The target is the tRNA-binding domain of the phenylalanine–tRNA ligase beta subunit from Prochlorococcus marinus.

Target sequence: SEQAKNVVIGFVEEITPHPNAEKLKVCSVDVGLPKKLSIVCGAPNVKAGFHVLVAKVGAYLSSKSLKIKLSNLRGVESEGMICSLEELGIESSNEGIEILEENEANIPPIGSNAV

Starting nanobody, numbered sequentially rather than by an antibody scheme: EVQLVESGGGVVQPGGSLRLSCAASGFTVINYEMHWVRQAPGKGPEWVSSILARSGTTLYADSVKGRFTISRDNSKNTLYLQMNSLRPEDTALYYCARTIILSSGNYYYASVDGYSSQGTLVTVSS

Modelled complex:
Amino acid sequence: SEQAKNVVIGFVEEITPHPNAEKLKVCSVDVGLPKKLSIVCGAPNVKAGFHVLVAKVGAYLSSKSLKIKLSNLRGVESEGMICSLEELGIESSNEGIEILEENEANIPPIGSNAV
Amino acid sequence: EVQLVESGGGVVQPGGSLRLSCAASGFTVINYEMHWVRQAPGKGPEWVSSILARSGTTLYADSVKGRFTISRDNSKNTLYLQMNSLRPEDTALYYCARTIILSSGNYYYASVDGYSSQGTLVTVSS
Repeated sequence: SEQAKNVVIGFVEEITPHPNAEKLKVCSVDVGLPKKLSIVCGAPNVKAGFHVLVAKVGAYLSSKSLKIKLSNLRGVESEGMICSLEELGIESSNEGIEILEENEANIPPIGSNAV
Repeated sequence: EVQLVESGGGVVQPGGSLRLSCAASGFTVINYEMHWVRQAPGKGPEWVSSILARSGTTLYADSVKGRFTISRDNSKNTLYLQMNSLRPEDTALYYCARTIILSSGNYYYASVDGYSSQGTLVTVSS
């Protein structure tokens, strides 16, 4: 689908507090490119050291009618969105972002299409 | 459908003033954190100012503190940016955005649903 083109498996390498927003974190995310993406995330369950579902700039999340663009959230650039399954239209559950457990046998490679 | 329509841009000399407006439809401005963001040619987006939902607490980028004032008029459902003491480096396309908090807890700035935001161009030159 249109959504699947720019939603990939990512790996959250590092999380730091957002300097201007208590509830936001700044995440360094490996999406299979030479440079990591810097992504601002407000999900309470975001953790470093785990694989996640990343909507890159250019992704269209049809379930939410949202085009993912380069953004600047209170002074910090954000190069995508770390997604829940609900945001991707896969499930209707409201469980924060989807964190792929490392002991799952079939996590696809970083950077591969996730949807 | 959520829409944000910016206006009030133009050409002004250094030291001049402009007031930008952002007319909102499809939602109530006081219920959302609202933002002004600008983008100069060839550069990435630069956050300018925010006004928090309900409380009305305002935040500013260091580059505009003391010169710009964000405000809102709830009866007109409109966001404003008063820009004083304008400088050539303030030249940019200005647009407004609202924060959307998704059920995941993710924050997203939505400037336009359905169609591209137009923004309003501010040019500061002598």

Every structure and binding outcome below comes from prediction, and none comes from measurement.

## Trial 1: Glu33Ser

Glu33, in the binder's first hypervariable loop (CDR1), becomes serine, and predicted affinity falls sharply. The glutamate forms a salt bridge with Arg74, in a target loop. Serine is short and uncharged, and the variant cannot be placed reliably on the target, plausibly because that charge pair is lost. The starting design remains the running best.

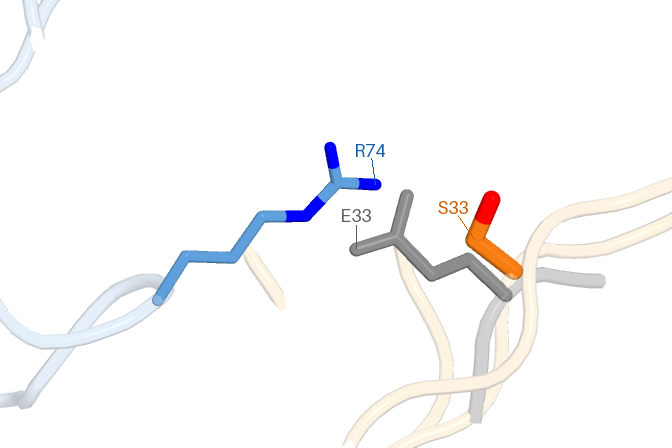
Glu33Ser beside target Arg74, with the old side chain in gray, the new one in orange and the target in blue. Each close-up shows one of several predicted models, with close polar atoms joined by dashes; the description keeps to bonds found in a majority of the models.

## Trial 2: Tyr109Phe

With Tyr109Phe in the binder's CDR3, predicted affinity is about the same. Tyrosine rests against target Leu73 and hydrogen-bonds to the backbone of target Arg74. Phenylalanine lacks the hydroxyl and keeps only the Leu73 contact, which suggests that the hydrogen bond adds little. The change is not kept.

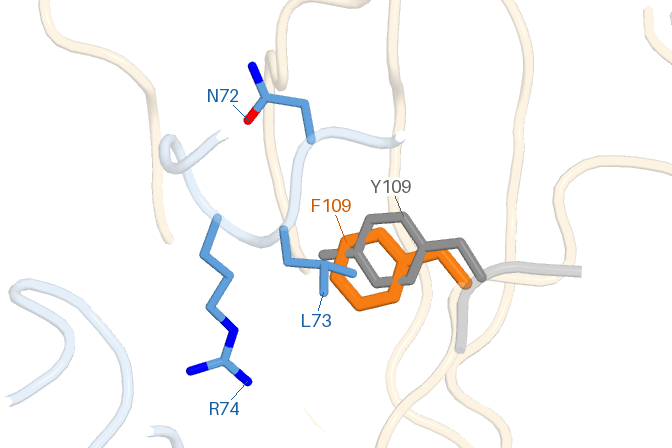
Tyr109Phe with target Asn72, Leu73 and Arg74.

## Trial 3: Glu33Gln

The binder change Glu33Gln comes out far behind the running best in the prediction. Glutamine has nearly the shape of glutamate but no charge to pair with target Arg74, and no dependable binding arrangement emerges. Length and polarity alone appear insufficient, so Glu33 stays.

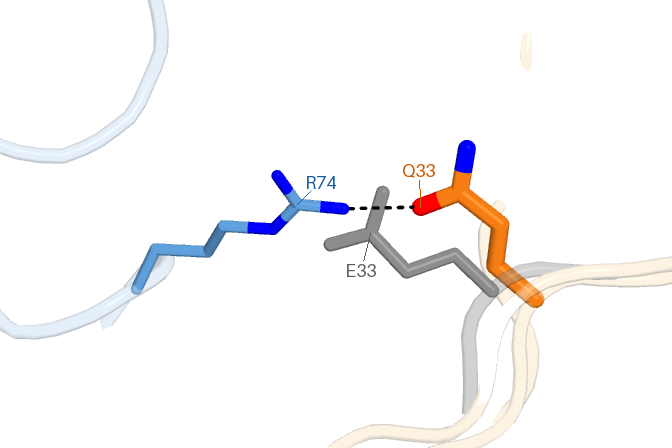
Glu33Gln next to target Arg74.

## Trial 4: Leu102Arg

Predicted affinity is lower with Leu102Arg in CDR3. The binder's leucine lies against target Met81, on a strand, and Glu87, in a helix. Arginine might seem a natural partner for that glutamate, but the modelled complex is too uncertain to assign contacts. A long, charged side chain may spoil the nonpolar fit, and leucine is retained.

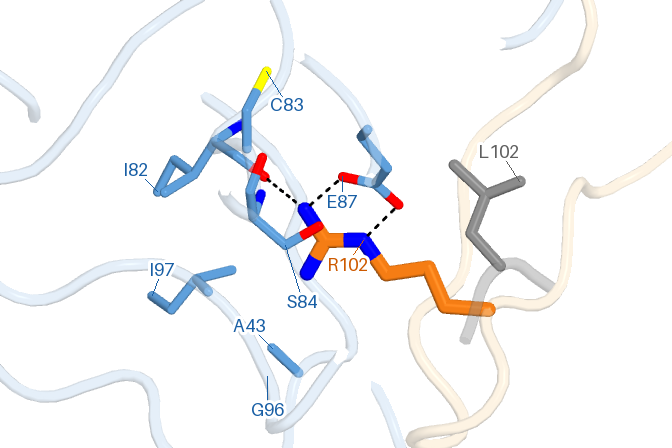
Leu102Arg among target residues including Ile82, Ser84, Glu87 and Ile97.

## Trial 5: Leu59Thr

At the edge of the binder's CDR2, Leu59Thr makes predicted affinity fall. Leucine lies against target Arg74, whereas threonine hydrogen-bonds to it. A new hydrogen bond must compete with water, and this one probably does not repay the lost nonpolar contact. The running best keeps Leu59.

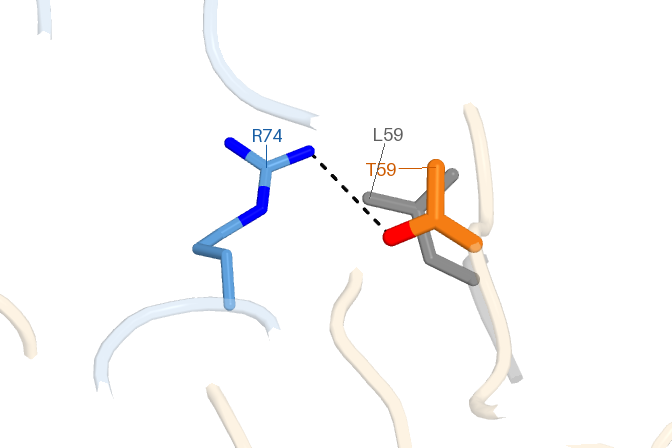
Leu59Thr alongside target Arg74.

## Trial 6: Ser111Thr

Ser111Thr, in the binder's CDR3, leaves predicted affinity essentially unchanged. Serine has no consistent target contact in this design, and threonine only grazes target Lys69. The extra methyl group seems to contribute little, and serine stays.

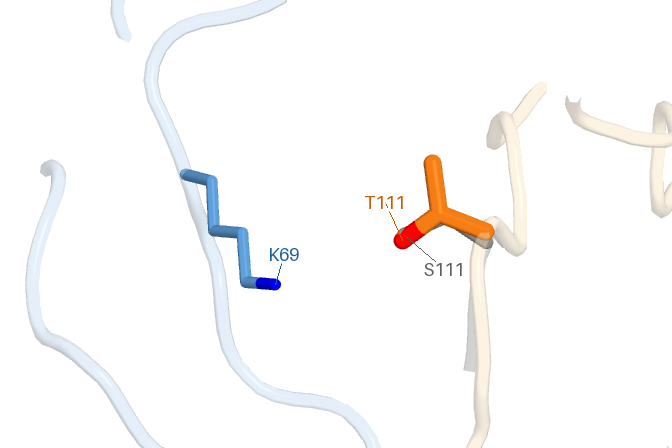
Ser111Thr near target Lys69.

## Trial 7: Glu33Arg

When the binder carries Glu33Arg, predicted affinity is much lower. A positive side chain replaces the negative partner of target Arg74, so repulsion is plausible, although the prediction settles on no trustworthy complex. Serine, glutamine and arginine all remove the negative charge, which is the simplest explanation for their shared outcome. Glu33 is retained.

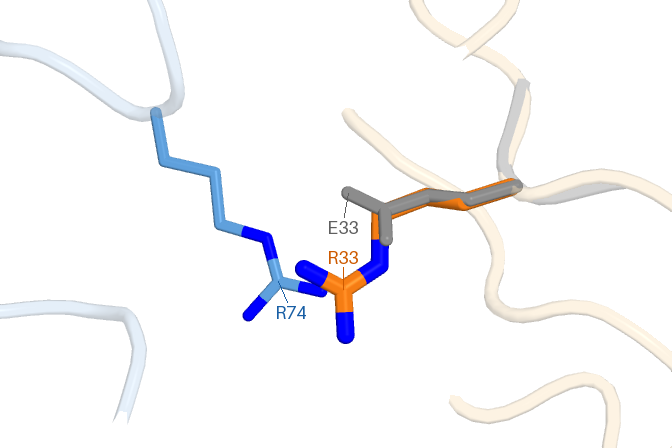
Glu33Arg and target Arg74, with the variant laid onto the earlier design's pose.

## Trial 8: Tyr107Pro

Tyr107Pro changes the middle of the binder's CDR3, and predicted affinity rises greatly. Both residues sit against Leu24 in a target loop, so the contacts do not explain the gain. Proline restricts the backbone and may hold CDR3 in a shape suited to the target. This variant becomes the running best.

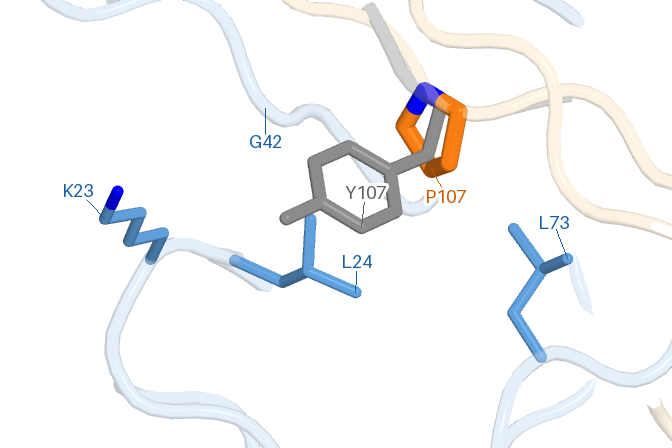
Tyr107Pro with target Lys23, Leu24, Gly42 and Leu73.

## Trial 9: Ala53Pro

Ala53Pro, in the binder's CDR2, comes out level with the running best in the prediction. Neither residue makes lasting contact with the target. Stiffening a loop apparently brings no general benefit, and alanine stays.

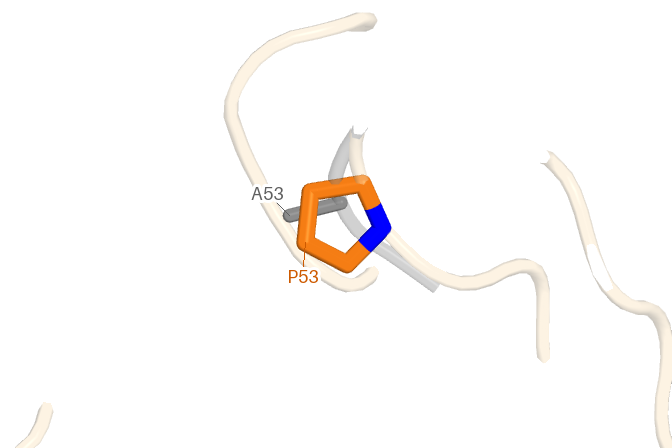
Ala53Pro, with no target residue close enough to be drawn.

## Trial 10: Tyr109Leu

Predicted affinity is higher with the binder change Tyr109Leu. Leucine gives up the hydrogen bond to the target's Arg74 backbone but still meets target Leu73, while binder Tyr108 gains contact with target Met81. Phenylalanine loses the same bond without benefit, though in a design lacking Pro107. The smaller, branched leucine may therefore help by letting the loop settle more snugly. Leu109 joins Pro107 in the running best.

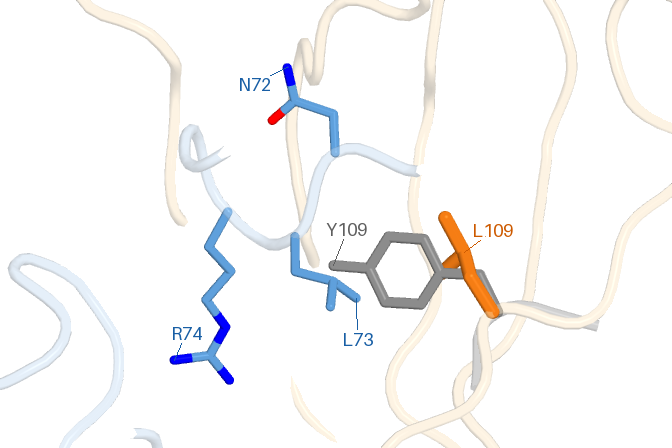
Tyr109Leu beside target Asn72, Leu73 and Arg74.

## Trial 11: Gly105Gln

With Gly105Gln in the binder's CDR3, predicted affinity falls steeply. Either residue only brushes target Gly42 and Ala43. Binder Leu102 and Tyr108 even gain contacts, with target Lys64 and Ile68 respectively, so the contacts leave the loss unexplained. Glycine may permit a tight turn that glutamine strains, and it is retained.

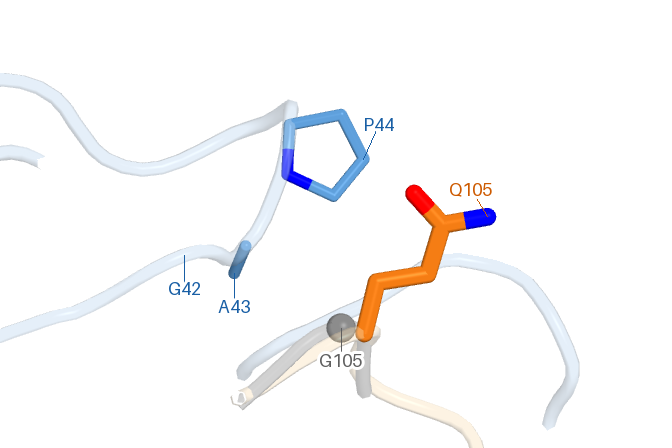
Gly105Gln near target Gly42, Ala43 and Pro44.

## Trial 12: Leu52Ile

Predicted affinity holds steady with Leu52Ile in the binder's CDR2. Both isomers make only glancing contact with target Arg74, so the position of the branch seems unimportant. The change is not carried forward.

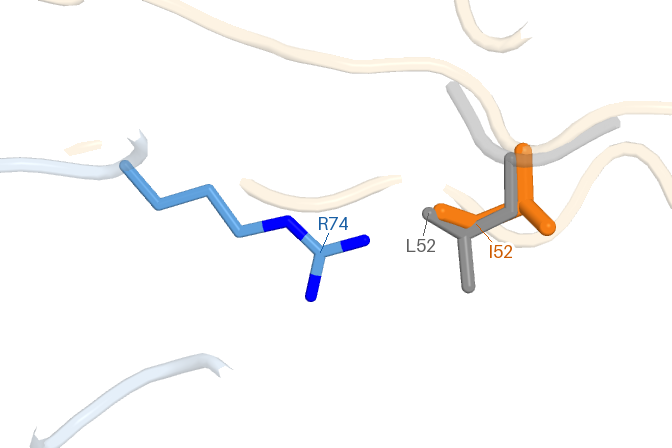
Leu52Ile with target Arg74.

## Trial 13: Asn106Thr

The CDR3 change Asn106Thr puts the binder far behind in the prediction. In the running best, asparagine hydrogen-bonds to the target backbone at Gly42 and Ile82 and leans on target Met81. Threonine keeps the Gly42 bond and meets target Cys41, but loses Ile82 and Met81.

Nearby, binder Ser103 gains hydrogen bonds to target Ser84 and Glu87 and close contact with Glu86, while binder Ser104 loses target Gly96. These shifts do not compensate, probably because asparagine's longer amide side chain is needed to bridge two stretches of target backbone. Asn106 stays.

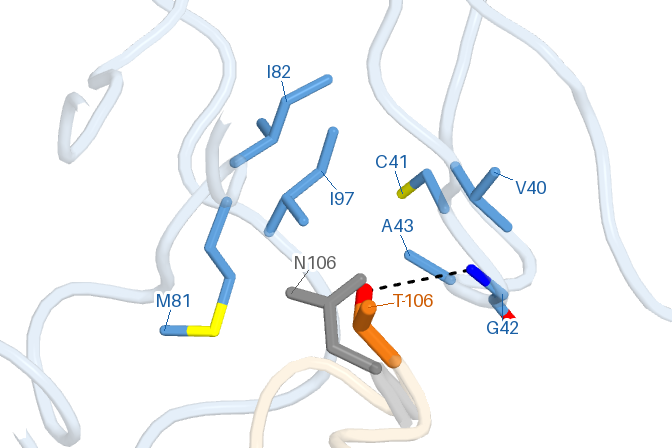
Asn106Thr among target residues including Cys41, Gly42, Met81 and Ile82.

## Trial 14: Val112Gly

Late in the binder's CDR3, Val112Gly comes out ahead in the prediction. Neither residue contacts the target consistently, but neighbouring binder Ser111 now hydrogen-bonds to target Lys69. The effect looks indirect: replacing a branched side chain with flexible glycine may let the serine turn toward its partner. Gly112 enters the running best.

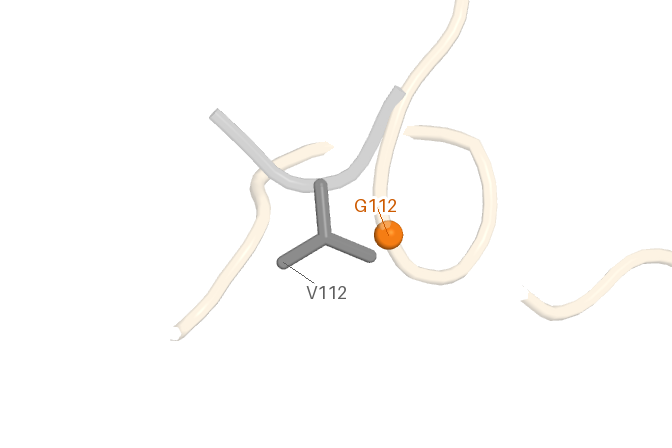
Val112Gly, with no target residue near enough to appear.

## Trial 15: Ser104Gly

Ser104Gly, also in the binder's CDR3, gives a far lower predicted affinity. Serine hydrogen-bonds to target Glu87 and fits against target Gly96. Glycine bonds to Glu87 through its backbone and no longer meets Gly96. The missing side chain, a looser loop or both could be responsible, and serine is kept.

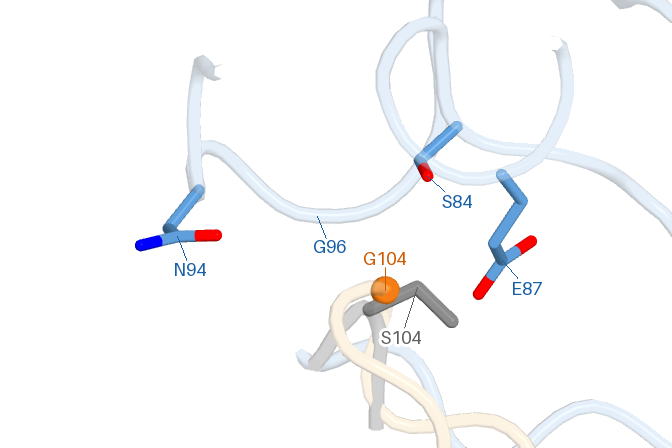
Ser104Gly with target Ser84, Glu87, Asn94 and Gly96.

## Trial 16: Ser103Thr

The binder change Ser103Thr makes little difference to predicted affinity. Serine's hydrogen bond to Glu86, in the target's helix, gives way to faint contacts with target Glu86 and the stretch from Ser93 to Gly96. Either the bond is worth little or these contacts offset its loss. The running best keeps Ser103.

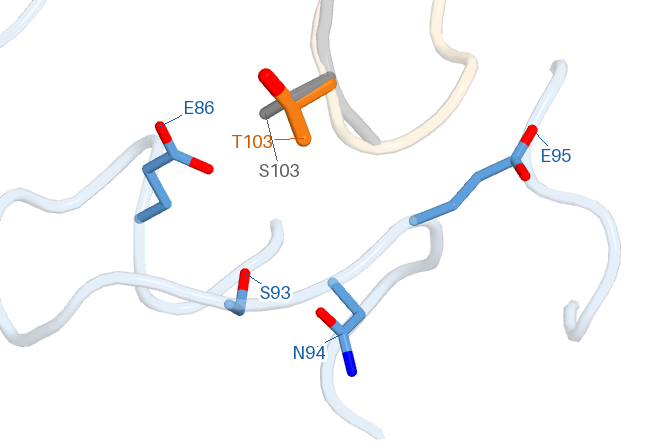
Ser103Thr near target Glu86, Ser93, Asn94 and Glu95.

## The overall best and what the target favors

The best design carries Tyr107Pro, Tyr109Leu and Val112Gly. Its predicted affinity is far higher than that of the starting design, and its interface is modelled with confidence.

Final sequence: EVQLVESGGGVVQPGGSLRLSCAASGFTVINYEMHWVRQAPGKGPEWVSSILARSGTTLYADSVKGRFTISRDNSKNTLYLQMNSLRPEDTALYYCARTIILSSGNPYLASGDGYSSQGTLVTVSS

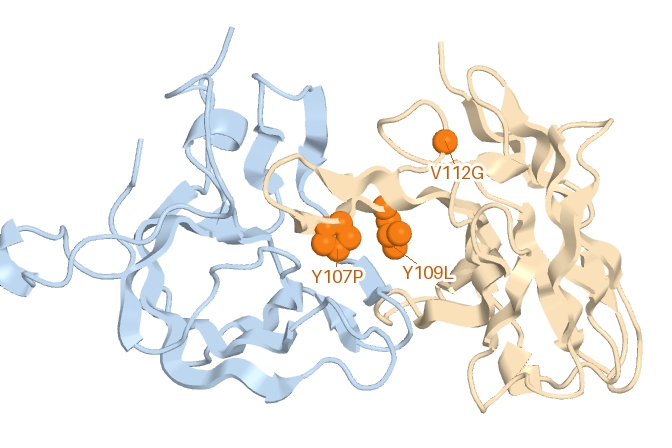
The whole final complex, with the target in pale blue, the binder in pale orange and the side chains that differ from the start as orange spheres.

The predictions favor a binder that surrounds target Arg74, with a negative charge at binder position 33 and nonpolar support from Trp47 and Leu59. Binder Pro45 lies along target Leu70 to Asn72 and forms a backbone hydrogen bond to Asn72, although neither it nor Trp47 is varied here.

In CDR3, they favor leucine at 102 against target Leu66, Met81 and Glu87, serine at 104 bonding to target Glu87, and asparagine at 106 bridging the target backbone. Proline at 107 and leucine at 109 are preferred to tyrosine beside target Leu24 and Leu73. Between them, the unvaried binder Tyr108 covers target Leu66 and Met81 and bonds to the backbone of Lys67. Glycine is favored at 105 and 112, probably for loop shape, while the changes tried at 52, 53, 103 and 111 are about neutral.

The predictions argue against removing the binder's charge at 33, putting threonine at 59 or arginine at 102, stripping the side chain from 104, adding bulk at 105, or giving up the amide at 106.